Interviewer: The target is a phosphopantetheine-binding protein from Sphingobacterium sp. ML3W.

Target sequence: MPDPDEGLLGTGTEYVGARNAVESLLVLIWEEVLGRSGIGIHDNFFDLGGNSLKAMELSLLVRKKIDAKIDLRKLFLHADIESLAAEIDHALWFGKADNVKTDDENKTYISV

Starting minibinder: SDEDMIRELLEFLRRLGVSEGLLRLLRRYIEDALRARSEREIERYFRDFMRRAAREDPRYEEHEDGFEIMHEFMLYVFRERERRRQ

This is the structural model for those sequences.
């Protein structure tokens, strides 16, 4: 049962659970890196015990599990799951477009 | 301290499965990057490390993302130290 004092200490940061697949994956990744549960999408990574080395581990897991690159500088600026998910969605959109150039090059030189 | 940072960075990479041969090359890169006088030198040191890594271990490509993340961290450290000196 939640303690009323926990609610008072949480003013300004309300728990909001994952709302989509990317946010759900990020919750799992953060739980693994930080060793805790109950992570909301507005929680700050560094307030939960993150540090620069754990941020590197987080970035690696995002590349491995989601196939997306994040800029460590942006993570230090916006250290919550909601912001990171938005950055990942943006990266996935433009990352897929890069493969079109490679296919064009192959077609051009095969015709002979 | 620098030695503590080097130890933690190498442990991160060791947990990824990076071979001891590659870890010795990475330690040299980290030490050079910490002594670097410019971002251009750090970029050159990283490029040199990647070239040597390719010759040292045929599986180095499995760890390329980890190496790139470490390189970004070394640039971050350099920029923070430059900011504090000014």

Designer: All structures and binding effects here are computed predictions, and none is an experimental finding.

Interviewer: If the starting binder acquires F12W, which way does binding move?

Designer: Downward, by prediction. The binder's F12, in helix 1, rests against target M56 and E57. With the larger tryptophan, the model cannot place the binder reliably, so no new contacts explain the loss. The starting design remains the current lead.

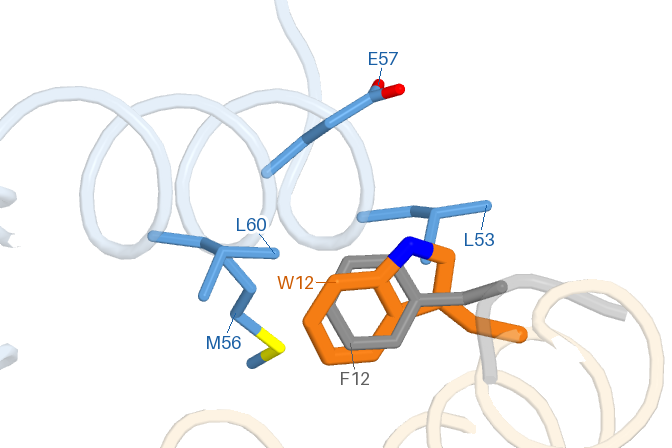
F12W beside target L53, M56, E57 and L60, with the old side chain gray, the new one orange and target residues blue. In every panel, a dashed line is a polar contact in that particular model; the description keeps to bonds found in a majority of the models.

Interviewer: Would F12W together with M70S and F73Y help or hurt?

Designer: Help, and by a large predicted margin. W12 now reaches target L53 and L60 as well as M56 and E57, a mostly nonpolar surface that suits a broad ring. In helix 4, Y73 keeps phenylalanine's contacts with target S52 and M56 and adds F76. Binder position 70 makes no lasting contact as either residue. Since F12W alone fares worse, I infer that one or both companions matter, but I cannot separate them. This mutant becomes the current lead, carrying all three edits forward.

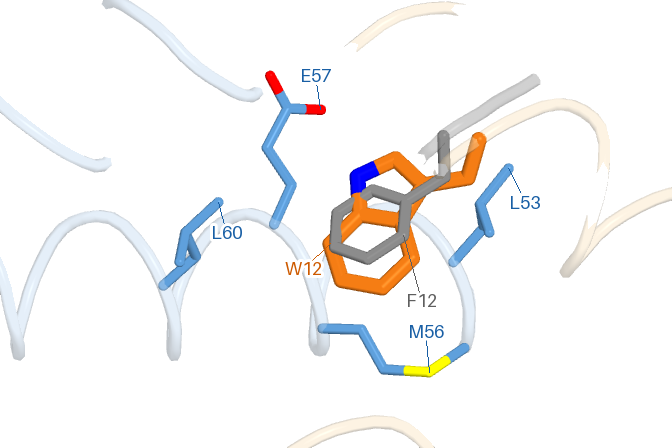
F12W with target L53, M56, E57 and L60.

Interviewer: Does E8M loosen the binder's hold?

Designer: No, the predicted hold is about the same. The binder's E8, in helix 1, only grazes target L53, while methionine lies against L53 and M56. That extra nonpolar contact brings no clear gain, so E8 stays.

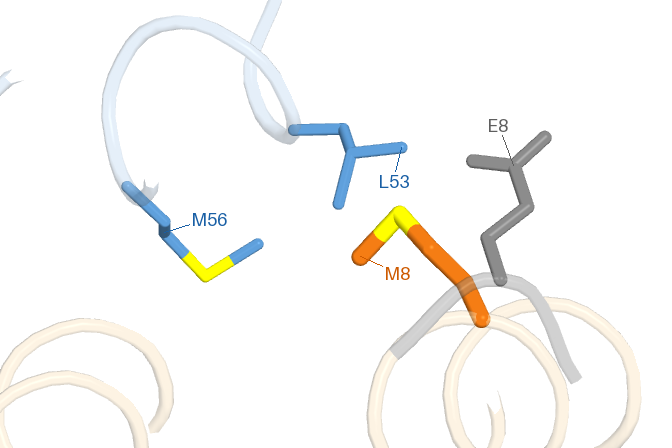
E8M with target L53 and M56.

Interviewer: Is combining I69D, E72D and Y76I an upgrade?

Designer: No, a large predicted downgrade, with no dependable bound arrangement. All three sit in helix 4. The binder's I69 nestles among target M56, S59, L60 and R63, where aspartate would probably bury a charge. E72D shortens an acid paired with target R63, and Y76I removes the ring against target F76. Any of these could contribute, and none is kept.

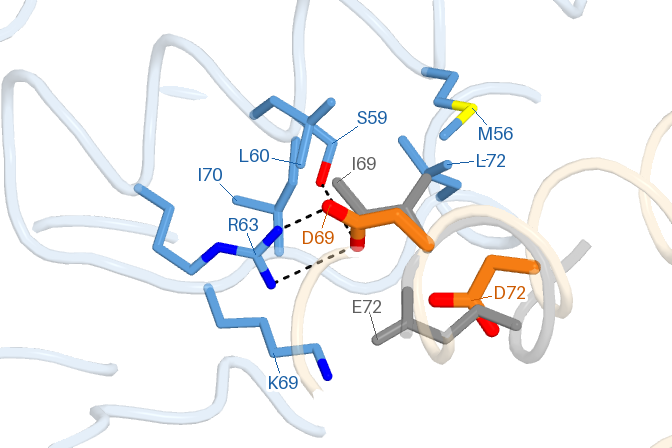
I69D and E72D with target M56, S59, L60, R63, K69, I70 and L72.

Interviewer: Is a mutant with D65T, I69D and Y76L a weaker or stronger partner?

Designer: Far weaker, the model suggests, and its position on the target is uncertain. The binder's D65, also in helix 4, forms a salt bridge with target R63 that neutral threonine cannot make. Again a charge replaces I69 and position 76 loses its ring, so the blame cannot be assigned.

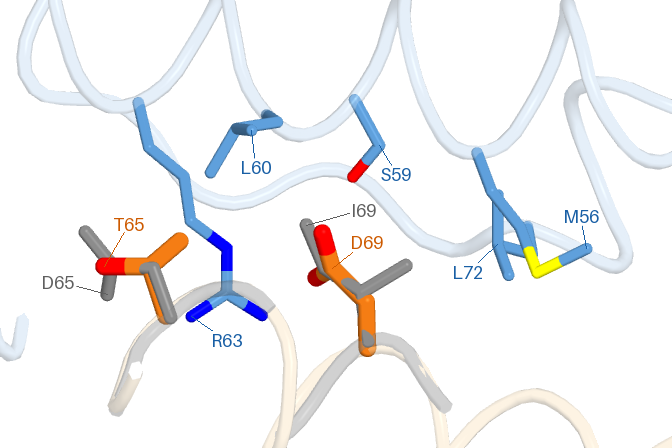
I69D and D65T, laid onto the earlier design's pose, with target M56, S59, L60, R63 and L72.

Interviewer: Do L16M, E68Q and Y76W together improve affinity?

Designer: No, predicted affinity drops sharply, and no clear docking emerges. In the current lead, L16 in helix 1 touches target L60, E68 in helix 4 pairs with target R63 and K69, and Y76 meets target F76. Glutamine gives up the charge behind those salt bridges, a plausible cost, though the other edits change nonpolar shapes too.

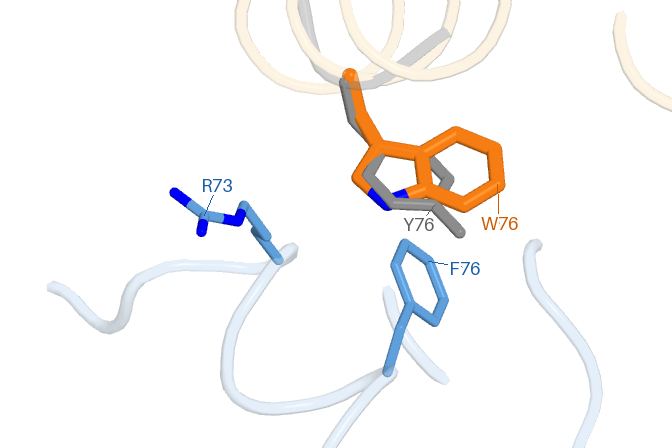
Y76W, laid onto the earlier design's pose, with target R73 and F76.

Interviewer: Suppose the current lead takes W12L, R15F and D65Q. Where does binding go?

Designer: Steeply downward in the prediction, leaving the placement in doubt. Leucine probably covers less of target L53, M56, E57 and L60 than tryptophan does, and glutamine lacks D65's charge for target R63. The binder's R15, in helix 1, merely brushes target L53, so it has little contact to lose.

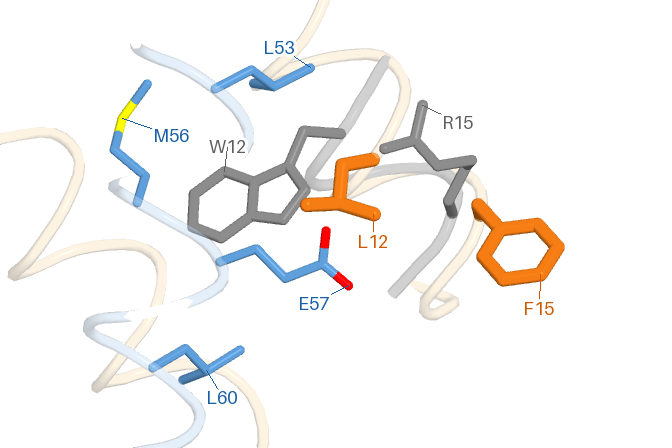
W12L and R15F, laid onto the earlier design's pose, with target L53, M56, E57 and L60.

Interviewer: Would L9F, D65S and E68D help or hurt the interaction?

Designer: Hurt badly, according to the model, which finds no convincing fit. The binder's L9, in helix 1, leans on target M56, where a ring might crowd it. Serine removes an acid facing target R63, while D68 keeps its charge but has less reach toward target R63 and K69. Their separate effects are unknown.

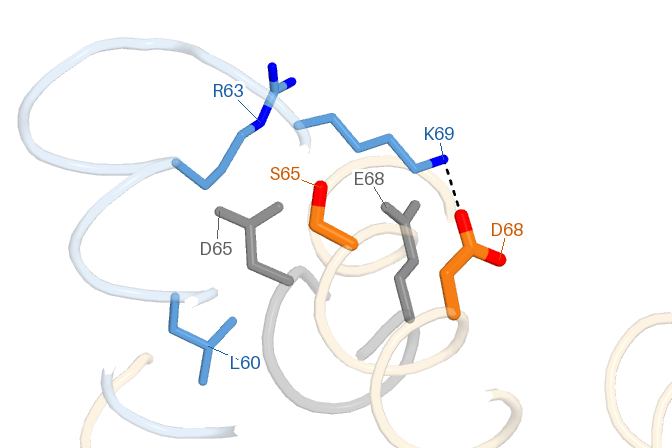
D65S and E68D with target L60, R63 and K69.

Interviewer: Do L16I, E68K and Y76V reduce the hold?

Designer: Yes, the predicted hold is greatly reduced, and the binding geometry is unresolved. E68K puts a positive charge where the binder faces positive target R63 and K69, so repulsion is a reasonable suspect. The other edits put side chains that branch near the backbone, and suit helices less, at the contacts with target L60 and F76.

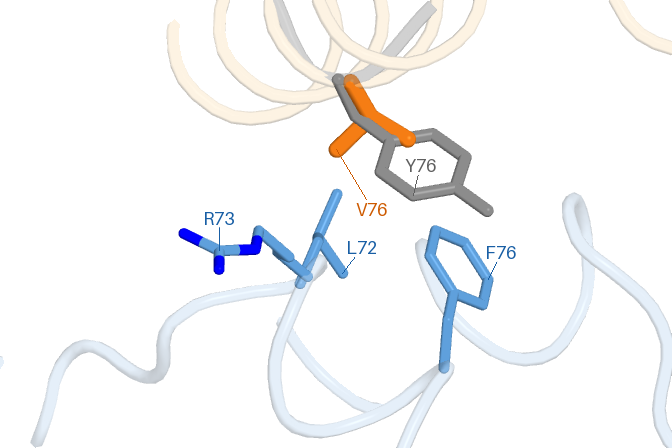
Y76V, laid onto the earlier design's pose, with target L72, R73 and F76.

Interviewer: Is the set E8V, L16F and E72F an upgrade?

Designer: No, a severe computed downgrade, without a trustworthy complex. E8 has little contact to give up, but L16F adds bulk beside target L60, and E72F sacrifices a salt bridge with target R63. Making the face greasier does not pay off in this combination.

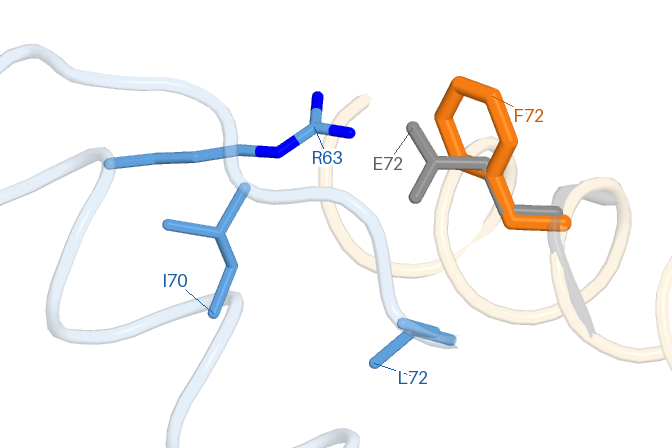
E72F, laid onto the earlier design's pose, with target R63, I70 and L72.

Interviewer: Is the W12M mutant a weaker or stronger partner?

Designer: Much weaker, as predicted, and it cannot be positioned with confidence. This single edit shows that the current lead depends on W12. Methionine is also nonpolar, but I infer that its slim, flexible chain cannot replace a rigid ring spread across target L53, M56, E57 and L60.

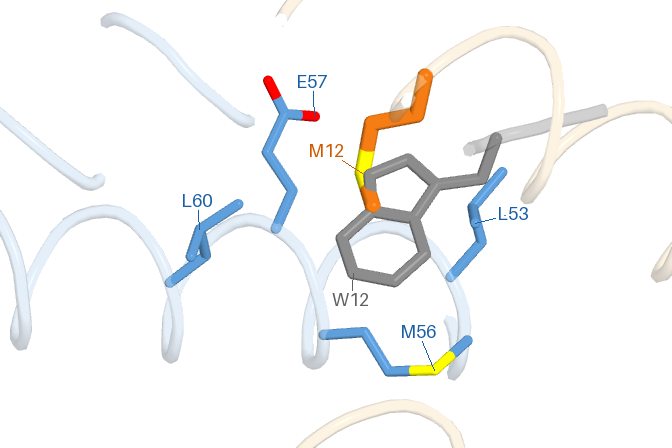
W12M with target L53, M56, E57 and L60.

Interviewer: Does E72K improve affinity?

Designer: No, modelled affinity falls a long way, and the docking becomes unreliable. The binder's E72 pairs with target R63, and lysine would turn that attraction into repulsion. With nothing else changed, the loss belongs to this edit, though the mechanism is my inference.

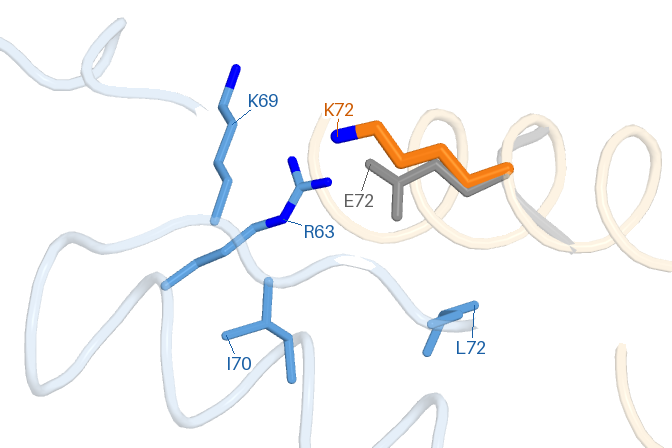
E72K, laid onto the earlier design's pose, with target R63, K69, I70 and L72.

Interviewer: If the current lead gains E8D, R15E and I69F, which way does binding move?

Designer: Far downward, the prediction says, with no settled orientation. Binder positions 8 and 15 only skim target L53, whereas I69 sits among target M56, S59, L60 and R63. A phenyl ring may be too bulky there, although R15E could also put a like charge near target E57.

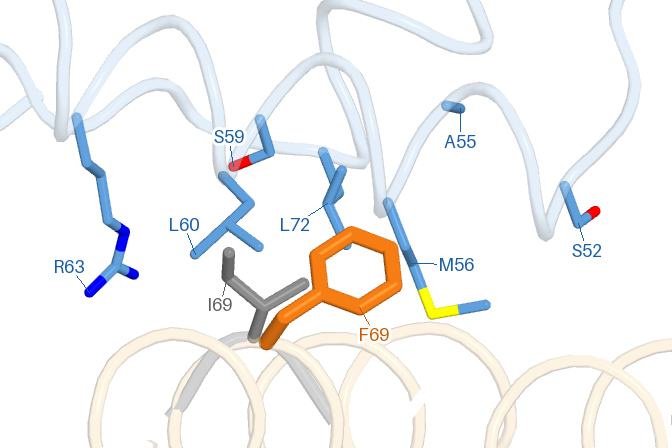
I69F, laid onto the earlier design's pose, with target S52, A55, M56, S59, L60, R63 and L72.

Interviewer: Would E8R, D65N and Y76R help or hurt?

Designer: Hurt a great deal, computationally, and the new contacts are too uncertain to read. Asparagine keeps roughly D65's shape without its charge for target R63. Arginine at binder position 76 replaces the ring against target F76 and could be repelled by target R73. E8R alters only a glancing contact, but its share is unknown.

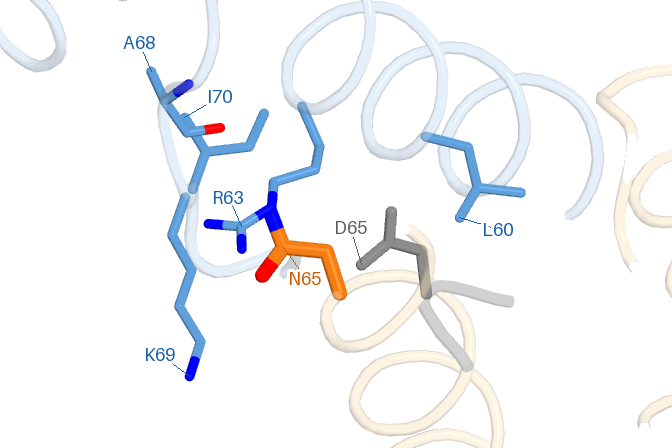
D65N with target L60, R63, A68, K69 and I70.

Interviewer: Do L16E, D65K and E72H weaken the hold?

Designer: Yes, the expected hold is far weaker, with no well-defined complex. L16E brings a charge to nonpolar target L60. D65K reverses one acid paired with target R63, and E72H makes another mostly neutral. Both the nonpolar and the charged contacts probably suffer.

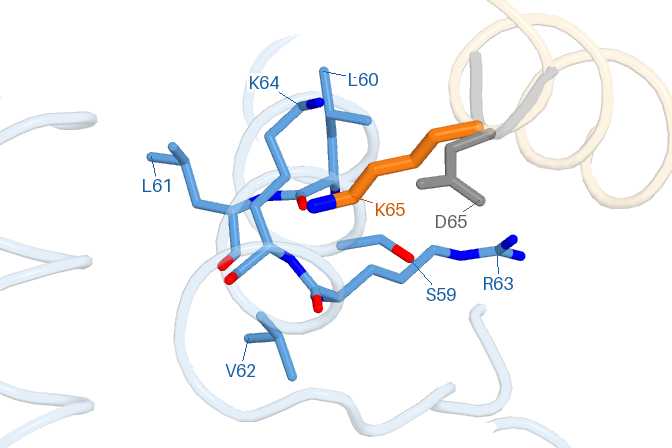
D65K, laid onto the earlier design's pose, with target S59, L60, L61, V62, R63 and K64.

Interviewer: Is E68Y an upgrade?

Designer: No, a major downgrade by prediction, and the model loses track of where the binder sits. Tyrosine can form hydrogen bonds but cannot reproduce E68's salt bridges with target R63 and K69. Since this edit stands alone, it supports the inference that this acid matters in its own right.

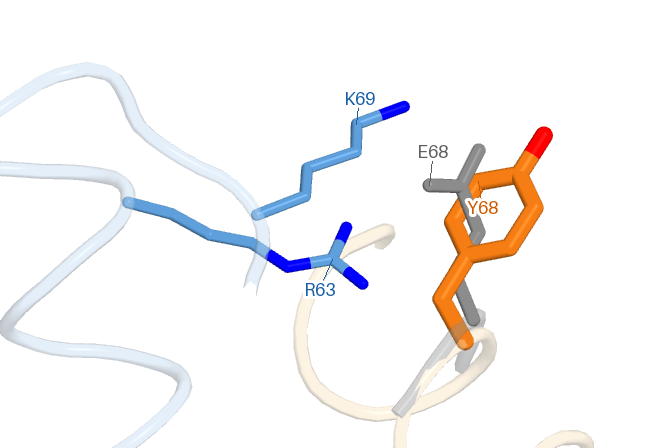
E68Y, laid onto the earlier design's pose, with target R63 and K69.

Interviewer: Is the G66A mutant a weaker or stronger partner?

Designer: Stronger, the model indicates. Binder position 66, in helix 4, only just reaches target L60 as either glycine or alanine, so contacts don't explain the gain. Alanine favors helices more than glycine does, and it may steady the stretch carrying D65, E68 and I69. G66A is kept, and this mutant becomes the current lead.

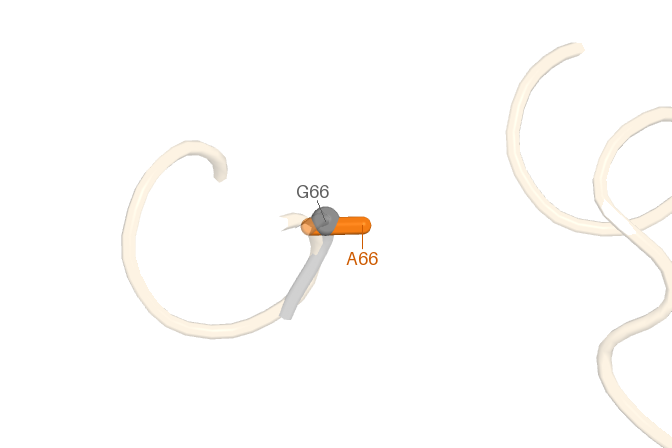
G66A, with no target residue close enough to be drawn.

Interviewer: Does Y73L improve affinity?

Designer: No, predicted affinity drops heavily. In the current lead, Y73 lies against target S52 and M56, while leucine retains only M56. The longer aromatic side chain seems necessary to span both. Y73 stays.

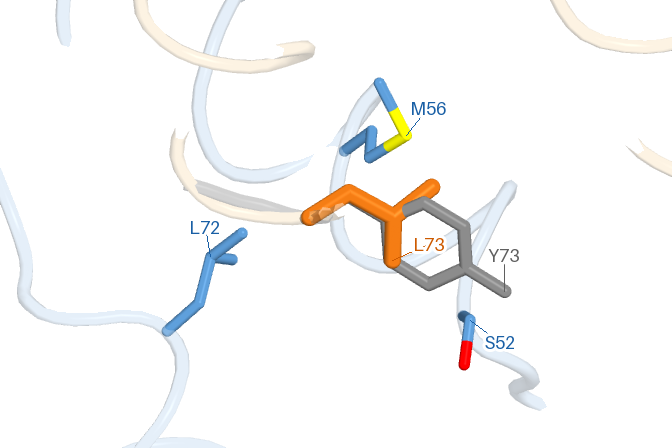
Y73L, with the old binder laid onto the new pose, beside target S52, M56 and L72.

Interviewer: If the current lead acquires E68I, I69V and Y73F, where does binding go?

Designer: Well downward, a large predicted loss. I68 forfeits the salt bridges with target R63 and K69 and only brushes R63. The shorter V69 keeps target M56, S59 and L60 but loses R63. F73 retains target S52 and M56 and adds L72. I suspect the weakened grip around R63, though the phenylalanine is not tested alone.

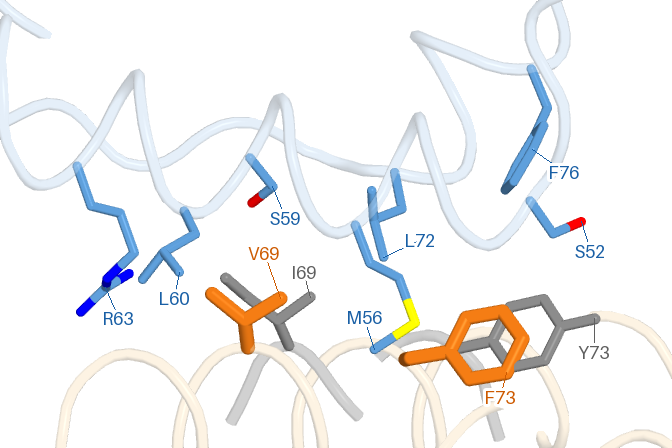
I69V and Y73F with target S52, M56, S59, L60, R63, L72 and F76.

Interviewer: Which design comes out best overall?

Designer: The one carrying F12W, G66A, M70S and F73Y. Its predicted binding is far better than the starting design's, and its interface is modelled with confidence.

Final binder: SDEDMIRELLEWLRRLGVSEGLLRLLRRYIEDALRARSEREIERYFRDFMRRAAREDPRYEEHEDAFEISHEYMLYVFRERERRRQ

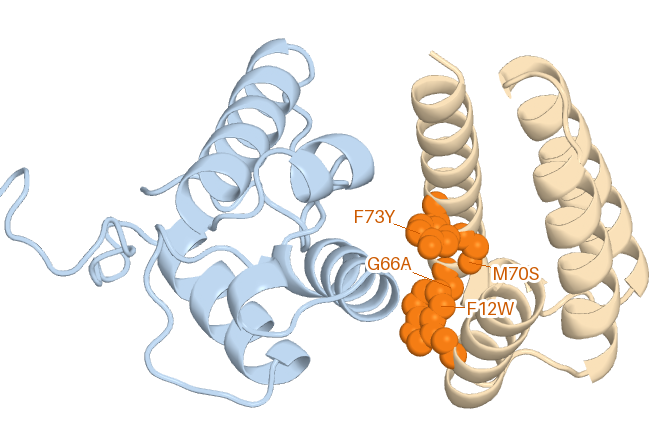
The whole final complex, with the target pale blue, the binder pale orange and side chains that differ from the start as orange spheres.

Interviewer: What does this target want from a binder?

Designer: The predictions favor nonpolar coverage of the target helix bearing L53, M56 and L60, with acids alongside. From binder helix 1, L9 meets target M56, W12 covers L53, M56 and E57, and L16 meets L60. The tryptophan is favored only in the company of M70S and F73Y. From helix 4, the medium-sized, nonpolar I69 fits among target M56, S59, L60 and R63, the aromatic Y73 spans S52 and M56, and Y76 offers a ring to F76.

For the target's positive R63 and K69, the predictions favor the binder's D65 and E68. They also favor keeping E72, although in the final model it rests against target L72 instead of pairing with R63. Alanine is preferred to glycine at binder position 66, while extra nonpolar contact at position 8 brings no clear benefit.

The clearest things to avoid, each shown by a single edit, are replacing the rings at binder positions 12 and 73 with smaller chains like methionine and leucine, swapping the acid at 68 for tyrosine, and reversing the charge at 72. The case for L9, L16, D65, I69 and Y76 is less direct, resting on contacts and combined edits. There the predictions favor keeping the existing shapes, keeping D65 acidic, and keeping charges out of the nonpolar contacts.